# Mutating a minibinder against a Nocardia anti-sigma factor antagonist

The target is an anti-sigma factor antagonist from Nocardia, or possibly one domain of it: MSAIAVLQRQTDAANPDGVGPSPAHVRDQRRHYTVVRVEGELDAAVAAMFGKSLDQAVGSSTRAVVLDLRRTRFLSIRSARSLAAAKTAAAEAGVDLRLVCGRAEIERVLKITGTRPLFRFYATMQSALEG

The starting design is a 74-residue minibinder: MSRRLRLLSPRTEILRIERLPDGRARVHYRIRNVYEFIDAGGRPLPVRLITELLVEAIMTPAELRRFRRAFAAR

In silico complex, binder last:
């Protein structure tokens, strides 16, 4: 179950008449993008589910997913490899998976695993959202 | 040892409403969910995933009233 799909279902389920599921929601006439933030520790034990969550966000996005690791305190090698795989899968789906990271220790793991070169550098969330 | 995501807190927040010349509104809103990673014993792991979808929609006055009611009552 993707984070995007969960969001959409809960909105619809909570109030079928809310935004209205009708085409007047006009989502196809507006910019859509997904932000995925991770707070805490991406250890090896969660790497597979982290990868699945990214794949689900990508599968539910029409253009881009911005992964925000600025509050991630730890990134395991296995989780970094899951991220690299998600980037490749996103490109195959035509979705731009972007990365914002602010901690040197996280950046080091991304470099060691060969993951860092897959991503453009973004200094801020604002720049990543604008693409 | 099955690990899964558990939804903690779904939220929708209206960020901005722009009135259009024809009386409709362009509504900017955010759908935000907070998840925990859960181990096989049902204990939360020290990591959270937060997702946000930023949406721009054009709404009639009636649609906007229904939209606001749906989230004000929550």
């Amino acid at each position: 179950m993707s984070a995007i799909a969960v969001l959409q279902r809960q909105t619809d389920a909570a109030n079928p008449d809310g935004v209205g599921p009708s085409p007047a929601h006009v989502r196809d006439q507006r910019r859509h993008y997904t932000v995925v933030r991770v707070e805490g520790e991406l250890d090896a034990a969660v790497a597979a589910m982290f990868g699945k969550s990214l794949d689900q966000a990508v599968g539910s996005s029409t253009r881009a997913v911005v992964l925000d690791l600025r509050r991630t305190r730890f990134l395991s090698i296995r989780s970094a490899r899951s991220l690299a795989a998600a980037k490749t899968a996103a490109a195959e789906a035509g979705v731009d998976l972007r990365l914002v990271c602010g901690r040197a220790e996280i950046e080091r793991v991304l470099k060691i695993t060969g993951t860092r070169p897959l991503f453009r550098f973004y200094a801020t969330m604002q720049s990543a959202l604008e693409g | 040892m099955s690990r899964r995501l558990r939804l903690l807190s779904p939220r929708t927040e209206i960020l901005r409403i722009e009135r259009l010349p024809d009386g409709r509104a362009r509504v900017h809103y955010r759908i935000r969910n907070v998840y925990e990673f859960i181990d096989a014993g049902g204990r939360p792991l020290p990591v959270r995933l937060i997702t946000e979808l930023l949406v721009e929609a054009i709404m009639t006055p009636a649609e906007l009233r229904r939209f606001r009611r749906a989230f004000a009552a929550r």

The site centers on a target strand running from Y33 to E39. The binder's third strand lies alongside it, paired through backbone hydrogen bonds, while binder F37 and L5 rest against a hydrophobic patch on a target helix, around M49. All structures and effects on binding here are a model's predictions, and none has been measured.

Each trial mutates the running best, initially the starting design, and its mutations carry forward only if the variant ranks higher.

1. R74W replaces the binder's last residue, an arginine with no steady target contact, with tryptophan. Is the variant predicted to bind more weakly than the running best, or more strongly? Result: Probably neither, and the starting design stays. The pose shifts, W74 lies against target N15, and binder E56 pairs with the backbone of target R31. A chain end may be too mobile to make a useful anchor.

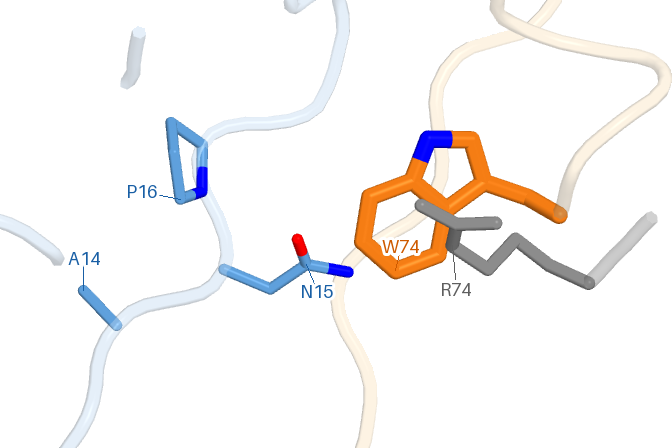
R74W near target A14, N15 and P16, with the old side chain gray, the new one orange and target residues blue. Dashes in these pictures mark polar contacts in a single prediction; only those that persist from model to model count as bonds in the text.

2. A70Y puts tyrosine in the binder's helix, where alanine has no lasting contact with the target. In the model, does this tighten or loosen the complex? Result: Neither, so A70 remains. The ring meets target P21, and in the shifted pose binder R24 forms a salt bridge with target D28. Binder R3 replaces L5 against target M49, so gains and losses may cancel.

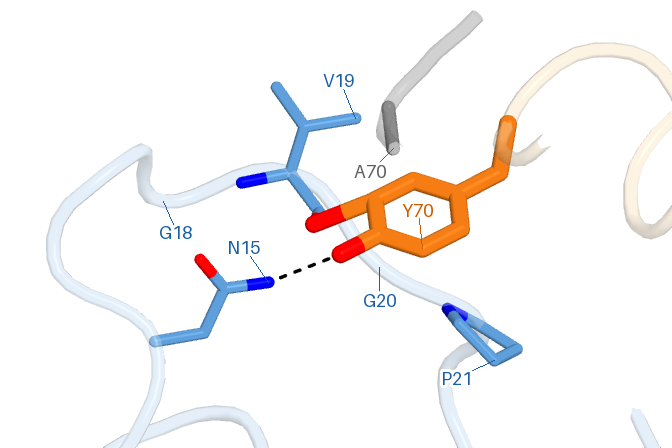
A70Y beside target N15 and G18 through P21.

3. N33A trims an asparagine on the binder's second strand that only grazes target A3 and V6. Should we expect worse binding than with the running best? Result: No, about the same, and the mutation is set aside. The pose moves and alanine finds no steady partner, suggesting that those glancing contacts contribute little.

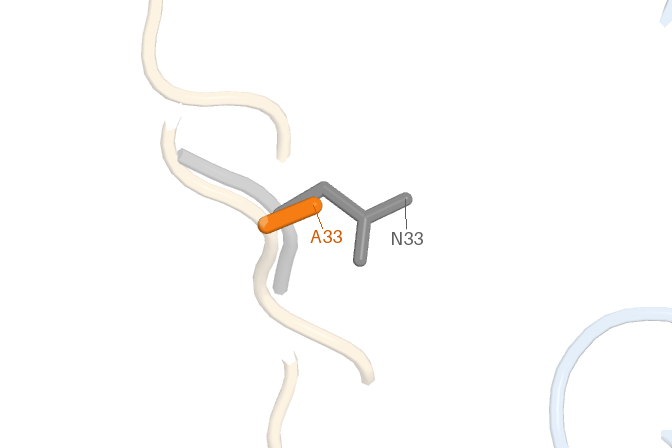
N33A, with the old binder laid onto the new pose.

4. E56S shortens a third-strand glutamate that brushes target R30. Is the variant predicted to be at least as good as the running best? Result: Yes, it matches it, without replacing it. S56 makes a backbone hydrogen bond with target R30, while binder R3 stops resting on target A45. The negative charge appears dispensable here.

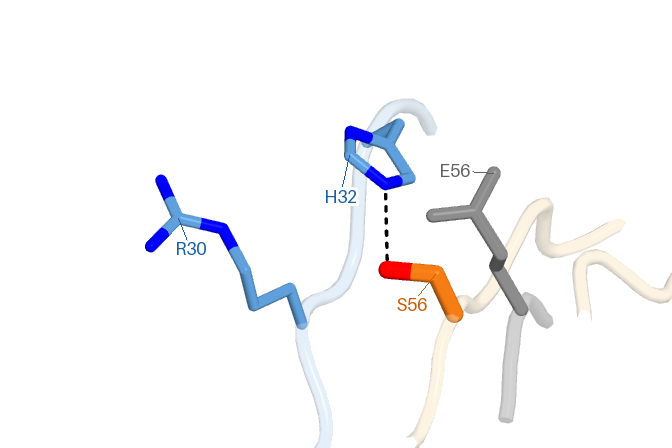
E56S next to target R30 and H32.

5. V47F enlarges a third-strand valine that sits against target E41. Does that push predicted affinity up or down? Result: Down, so V47 stays. The ring reaches target V38, L42 and V46, but the pose changes and binder L49 comes away from target V36. Even among hydrophobic neighbors, the extra bulk probably disturbs the fit of the paired strands.

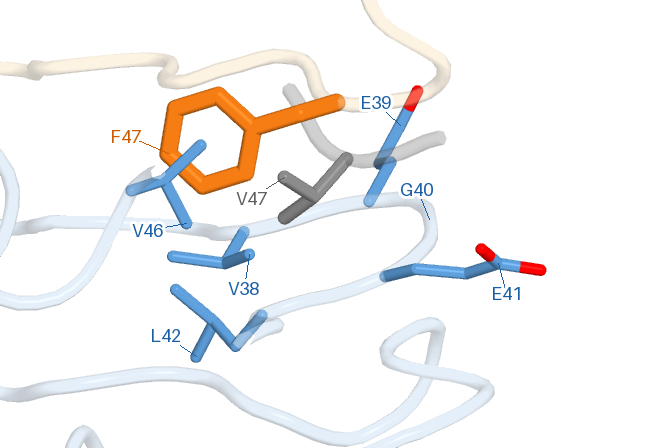
V47F among target V38 through L42 and V46.

6. V55I slightly enlarges a third-strand valine that has no consistent target contact. Would predicted binding be weaker or stronger? Result: Most likely about equal, and V55 is retained. Isoleucine touches target Q29, and binder R66 meets target P21. These additions are apparently too minor to matter.

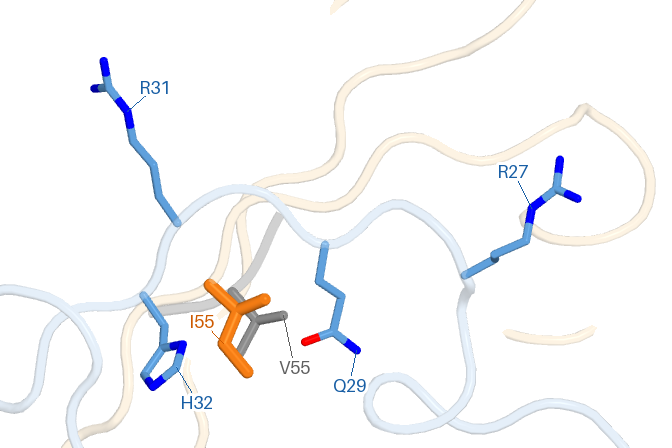
V55I near target R27, Q29, R31 and H32.

7. F37H and R66N come together. Binder F37, on the second strand, nestles against target V46, M49 and F50, while R66 in the binder's helix has no steady partner. Does the modelled complex tighten or loosen? Result: It loosens greatly, and both are dropped. In the shifted pose, H37 keeps target V46 and M49 but loses F50, and N66 stays unengaged. A smaller, more polar ring on a hydrophobic patch is the likely cause, though the pair leaves that unproven.

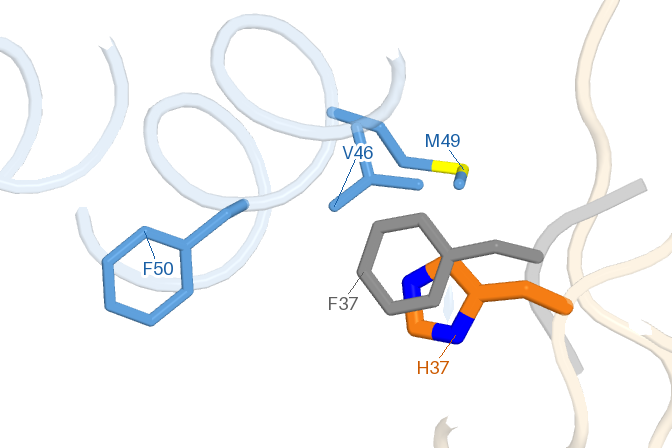
F37H facing target V46, M49 and F50.

8. P21A replaces a binder loop proline that has no stable contact with the target. Should this variant bind worse, according to the model? Result: No, about the same, so the running best stands. The pose shifts, but alanine makes no steady contact either. This loop seems not to need proline's rigidity.

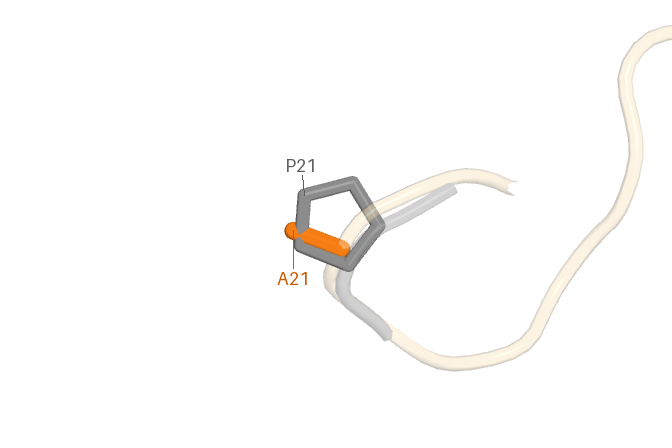
P21A, with the earlier binder overlaid on the new pose.

9. A57Q lengthens an alanine near the end of the third strand that just reaches target V26. Does its predicted binding clear the bar set by the running best? Result: Yes, and surpasses it, so A57Q carries forward. Q57 lies against target Q29 and hydrogen bonds to it, and binder Y29 also bonds to that glutamine. As the pose adjusts, binder E52 gains a backbone bond to target T34 but loses its salt bridge to target R37, and binder T51 replaces L54 against target Y33. The longer, polar side chain plausibly helps by securing the target loop.

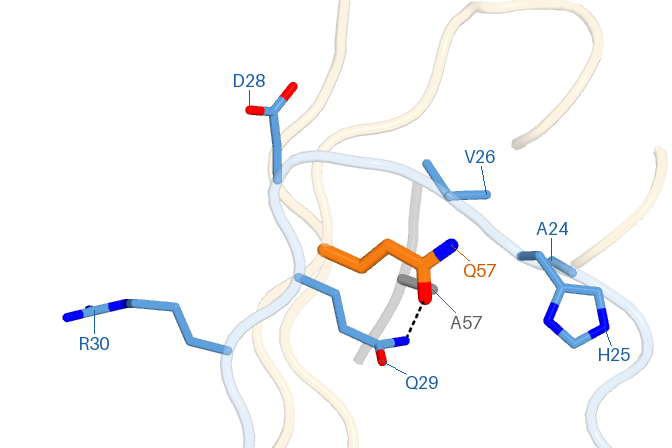
A57Q beside the target loop, including V26, D28 and Q29.

10. I50T and Q57M both alter the third strand. Binder I50 lies across target R37 and E39, and binder Q57 hydrogen bonds to target Q29. Does computed affinity go up or down? Result: Down, and neither is kept. T50 holds its backbone bond to target R37 but loses the side-chain packing. M57 meets target V26 instead of Q29, and binder Y29 also lets go of that glutamine. Either loss could explain the drop.

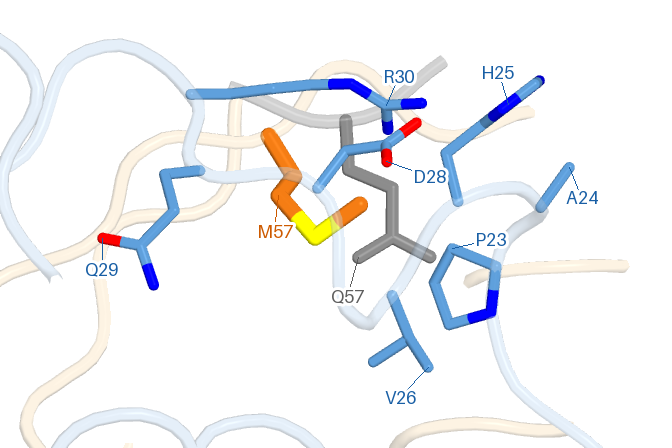
Q57M near target P23 through V26 and D28 through R30.

11. V55D puts aspartate in place of a valine that now rests on target Q29 and R31. Is weaker or stronger binding expected? Result: Weaker, most likely, so valine stays. D55 only skims target R31 and H32, and the shifted pose loses contacts including the bond from binder Y29 to target Q29. Despite the nearby arginine, this position seems to prefer nonpolar contact with the carbon stems of the target's side chains.

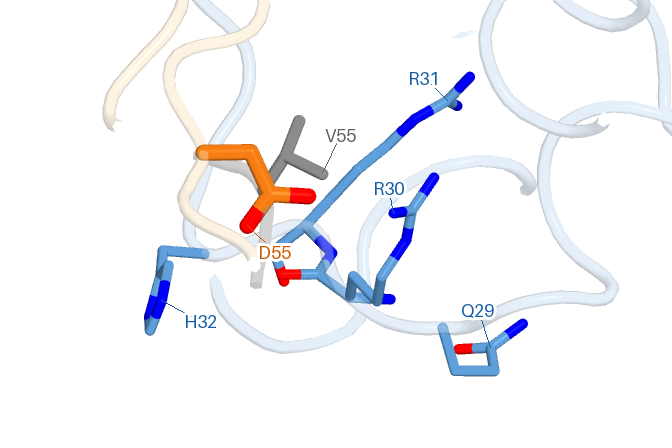
V55D alongside target Q29 through H32.

12. I50D swaps the isoleucine covering target R37 and E39 for a short acid. Does it tighten or loosen the computed complex? Result: It loosens it, and I50 remains. The backbone bond to target R37 survives, but the packing disappears and the pose moves. Aspartate probably covers too little of those side chains, and target E39 may repel it.

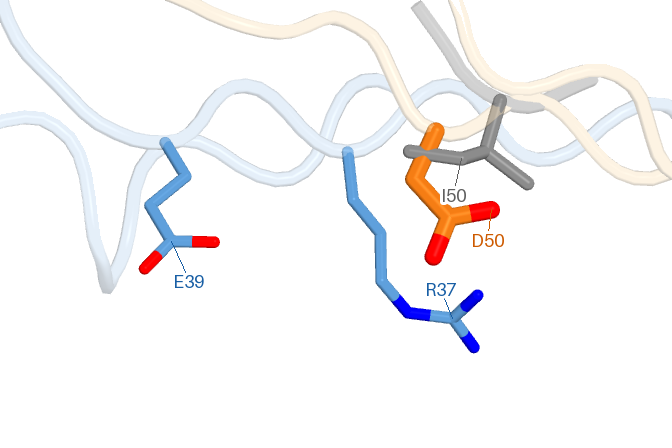
I50D opposite target R37 and E39.

13. L7R places arginine on the binder's first strand, where leucine has no regular target contact. Should we expect it to bind worse than the running best? Result: Yes, worse, and it is discarded. The arginine finds no steady partner either, so direct contacts do not explain the result. The pose shifts and binder L5 leaves target M49, hinting at an indirect effect through the binder's own sheet.

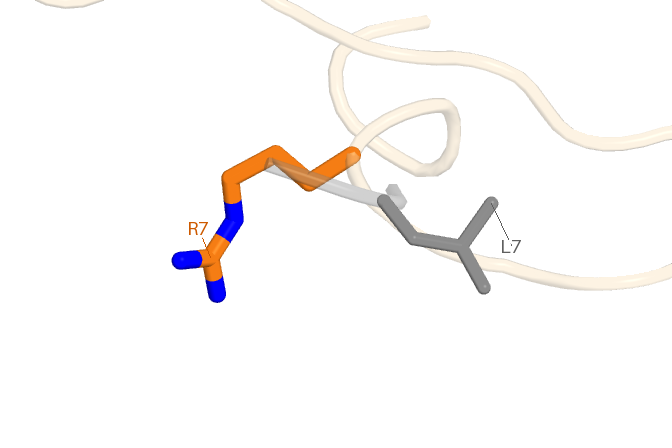
L7R, with the previous binder superimposed on the new pose.

14. L53P introduces proline into the third strand, replacing a leucine that leans on target Y33. Is it at least as good as the running best in the model? Result: Yes, and better, so L53P joins A57Q. P53 only lightly touches target R31, Y33 and T34. Binder L54 regains its backbone bond with target Y33, and binder E52 trades its bonds to target T34 for the salt bridge with R37. Proline often disrupts strands, but here its restricted backbone may favor a useful pairing. The restored bonds are unlikely to be the whole reason, since they also appear in trials 10 and 12.

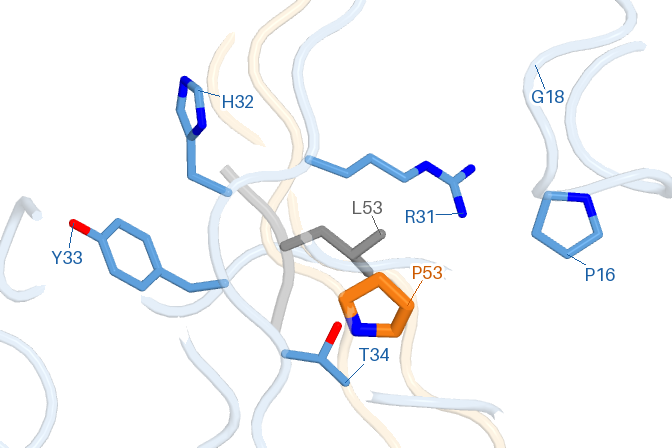
L53P near target P16, G18 and R31 through T34.

15. I50G removes the binder side chain that spans target R37 and E39. Which way does predicted affinity move? Result: Down, so isoleucine is retained. Glycine keeps only the backbone bond to target R37, and binder E63 loses a hydrogen bond to target H25. Taken with the threonine and aspartate variants, this suggests that position 50 needs hydrophobic bulk as well as backbone pairing.

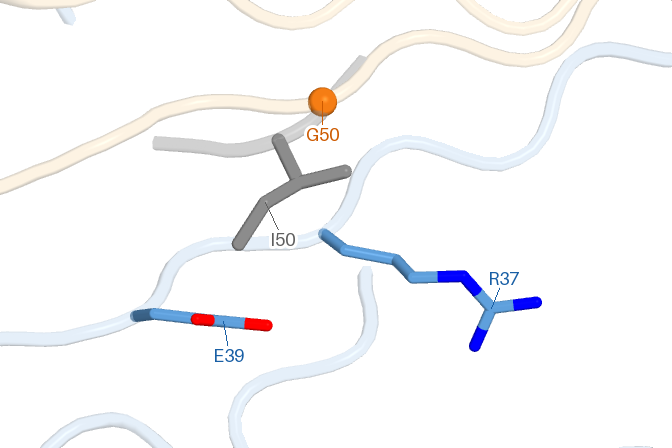
I50G across from target R37 and E39.

16. R3A shortens a binder loop arginine resting on target A45, while P10S replaces a first-strand proline with no steady target contact. Would the variant be expected to bind more weakly or more strongly? Result: More strongly, most likely, and both carry forward. Binder A3 settles against target V46, and S10 grazes target R9. In the new pose, binder V47 and P53 meet target G40 and R31 respectively, and binder R30 is no longer close to the like-charged target R37. Closer packing and less repulsion may both help, but neither mutation can be credited alone.

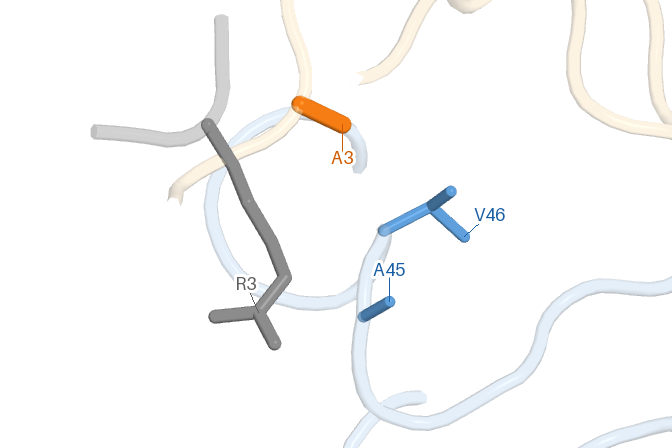
R3A beside target A45 and V46.

17. V55I returns, this time with the valine already lying against target Q29 and R31. Does the modelled complex become tighter or looser? Result: Neither, and V55 stays. Isoleucine keeps the same partners, while binder L54 adds a backbone bond to target H32. Either branched hydrophobic residue appears to serve.

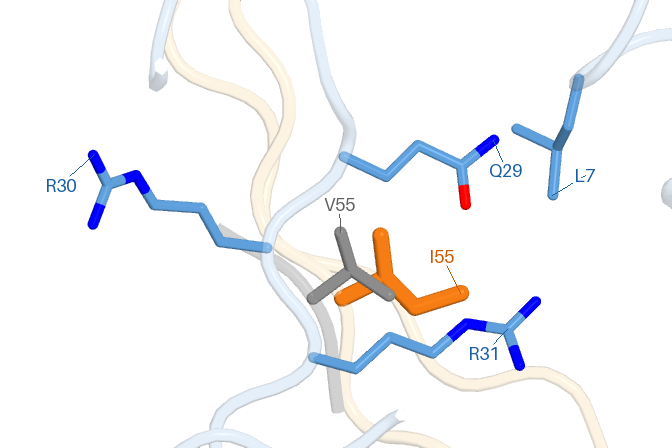
V55I near target L7 and Q29 through R31.

18. L5F enlarges the first-strand leucine touching target M49, and E56D shortens the glutamate whose backbone pairs with target R30. Is this variant predicted to bind worse? Result: Yes, far worse, and both are dropped. F5 reaches target S53 as well as M49, and D56 adds a salt bridge to target R30. However, binder A3 leaves target V46, binder V47 leaves target G40, and binder R4 approaches the positively charged target K52. The larger ring may push the binder out of place, although the aspartate could also contribute.

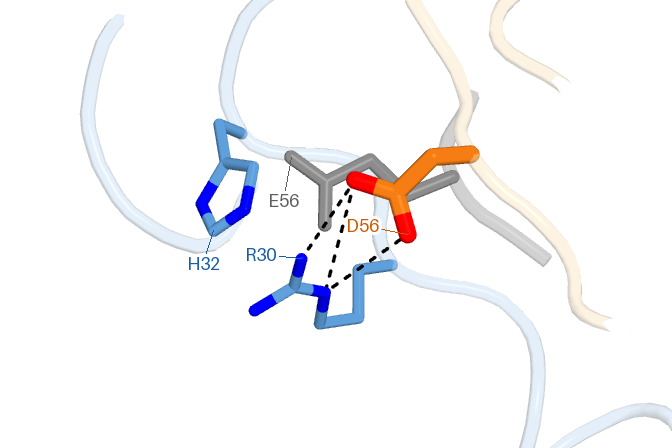
E56D next to target R30 and H32.

19. E56S is tried again, now that the glutamate's backbone bonds to target R30. Does predicted binding measure up to the running best? Result: Yes, it matches it, and E56 remains. Serine keeps that bond and adds a hydrogen bond to target H32, while binder V55 loses touch with target R31. Backbone pairing seems to matter more here than charge.

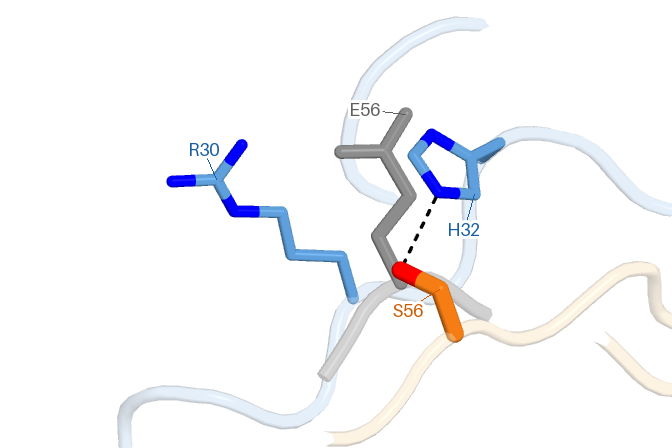
E56S alongside target R30 and H32.

The best design overall comes from trial 16 and carries R3A, P10S, L53P and A57Q. It ranks far above the start, with a confidently predicted interface.

Its sequence is: MSARLRLLSSRTEILRIERLPDGRARVHYRIRNVYEFIDAGGRPLPVRLITEPLVEQIMTPAELRRFRRAFAAR

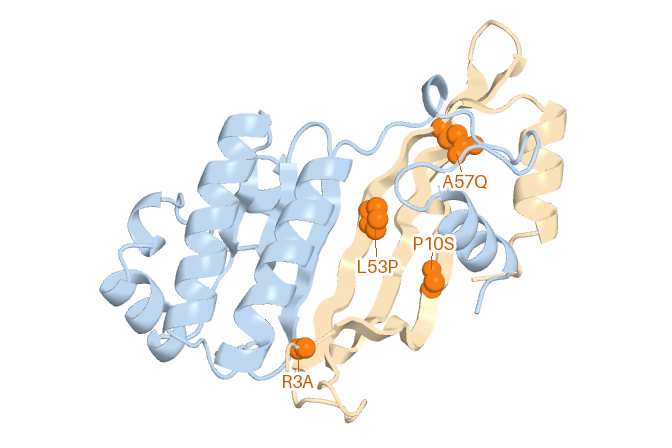
The final complex, with the target pale blue, the binder pale orange and side chains that differ from the start as orange spheres.

The predictions favor a binder whose residues 46 to 58 follow the target from E41 back to D28, held by backbone hydrogen bonds. Along that stretch they favor compact valine at 47, isoleucine at 50 across target R37 and E39, proline at 53, and valine or isoleucine at 55. Glutamine at 57, together with binder Y29, supplies hydrogen bonds to target Q29. Binder position 56 accepts glutamate or serine.

Against the target helix at V46, M49 and F50, the favored design presents phenylalanine at 37, leucine at 5 and alanine at 3, the last accompanied by serine at 10. The evidence for these comes from paired mutations, so it is less certain.

The predictions argue against phenylalanine at binder position 47, aspartate or glycine at 50, aspartate at 55 and arginine at 7, and probably against a polar ring at 37 or more bulk at 5. Aromatic residues added near the binder's C-terminus bring new contacts but no predicted gain.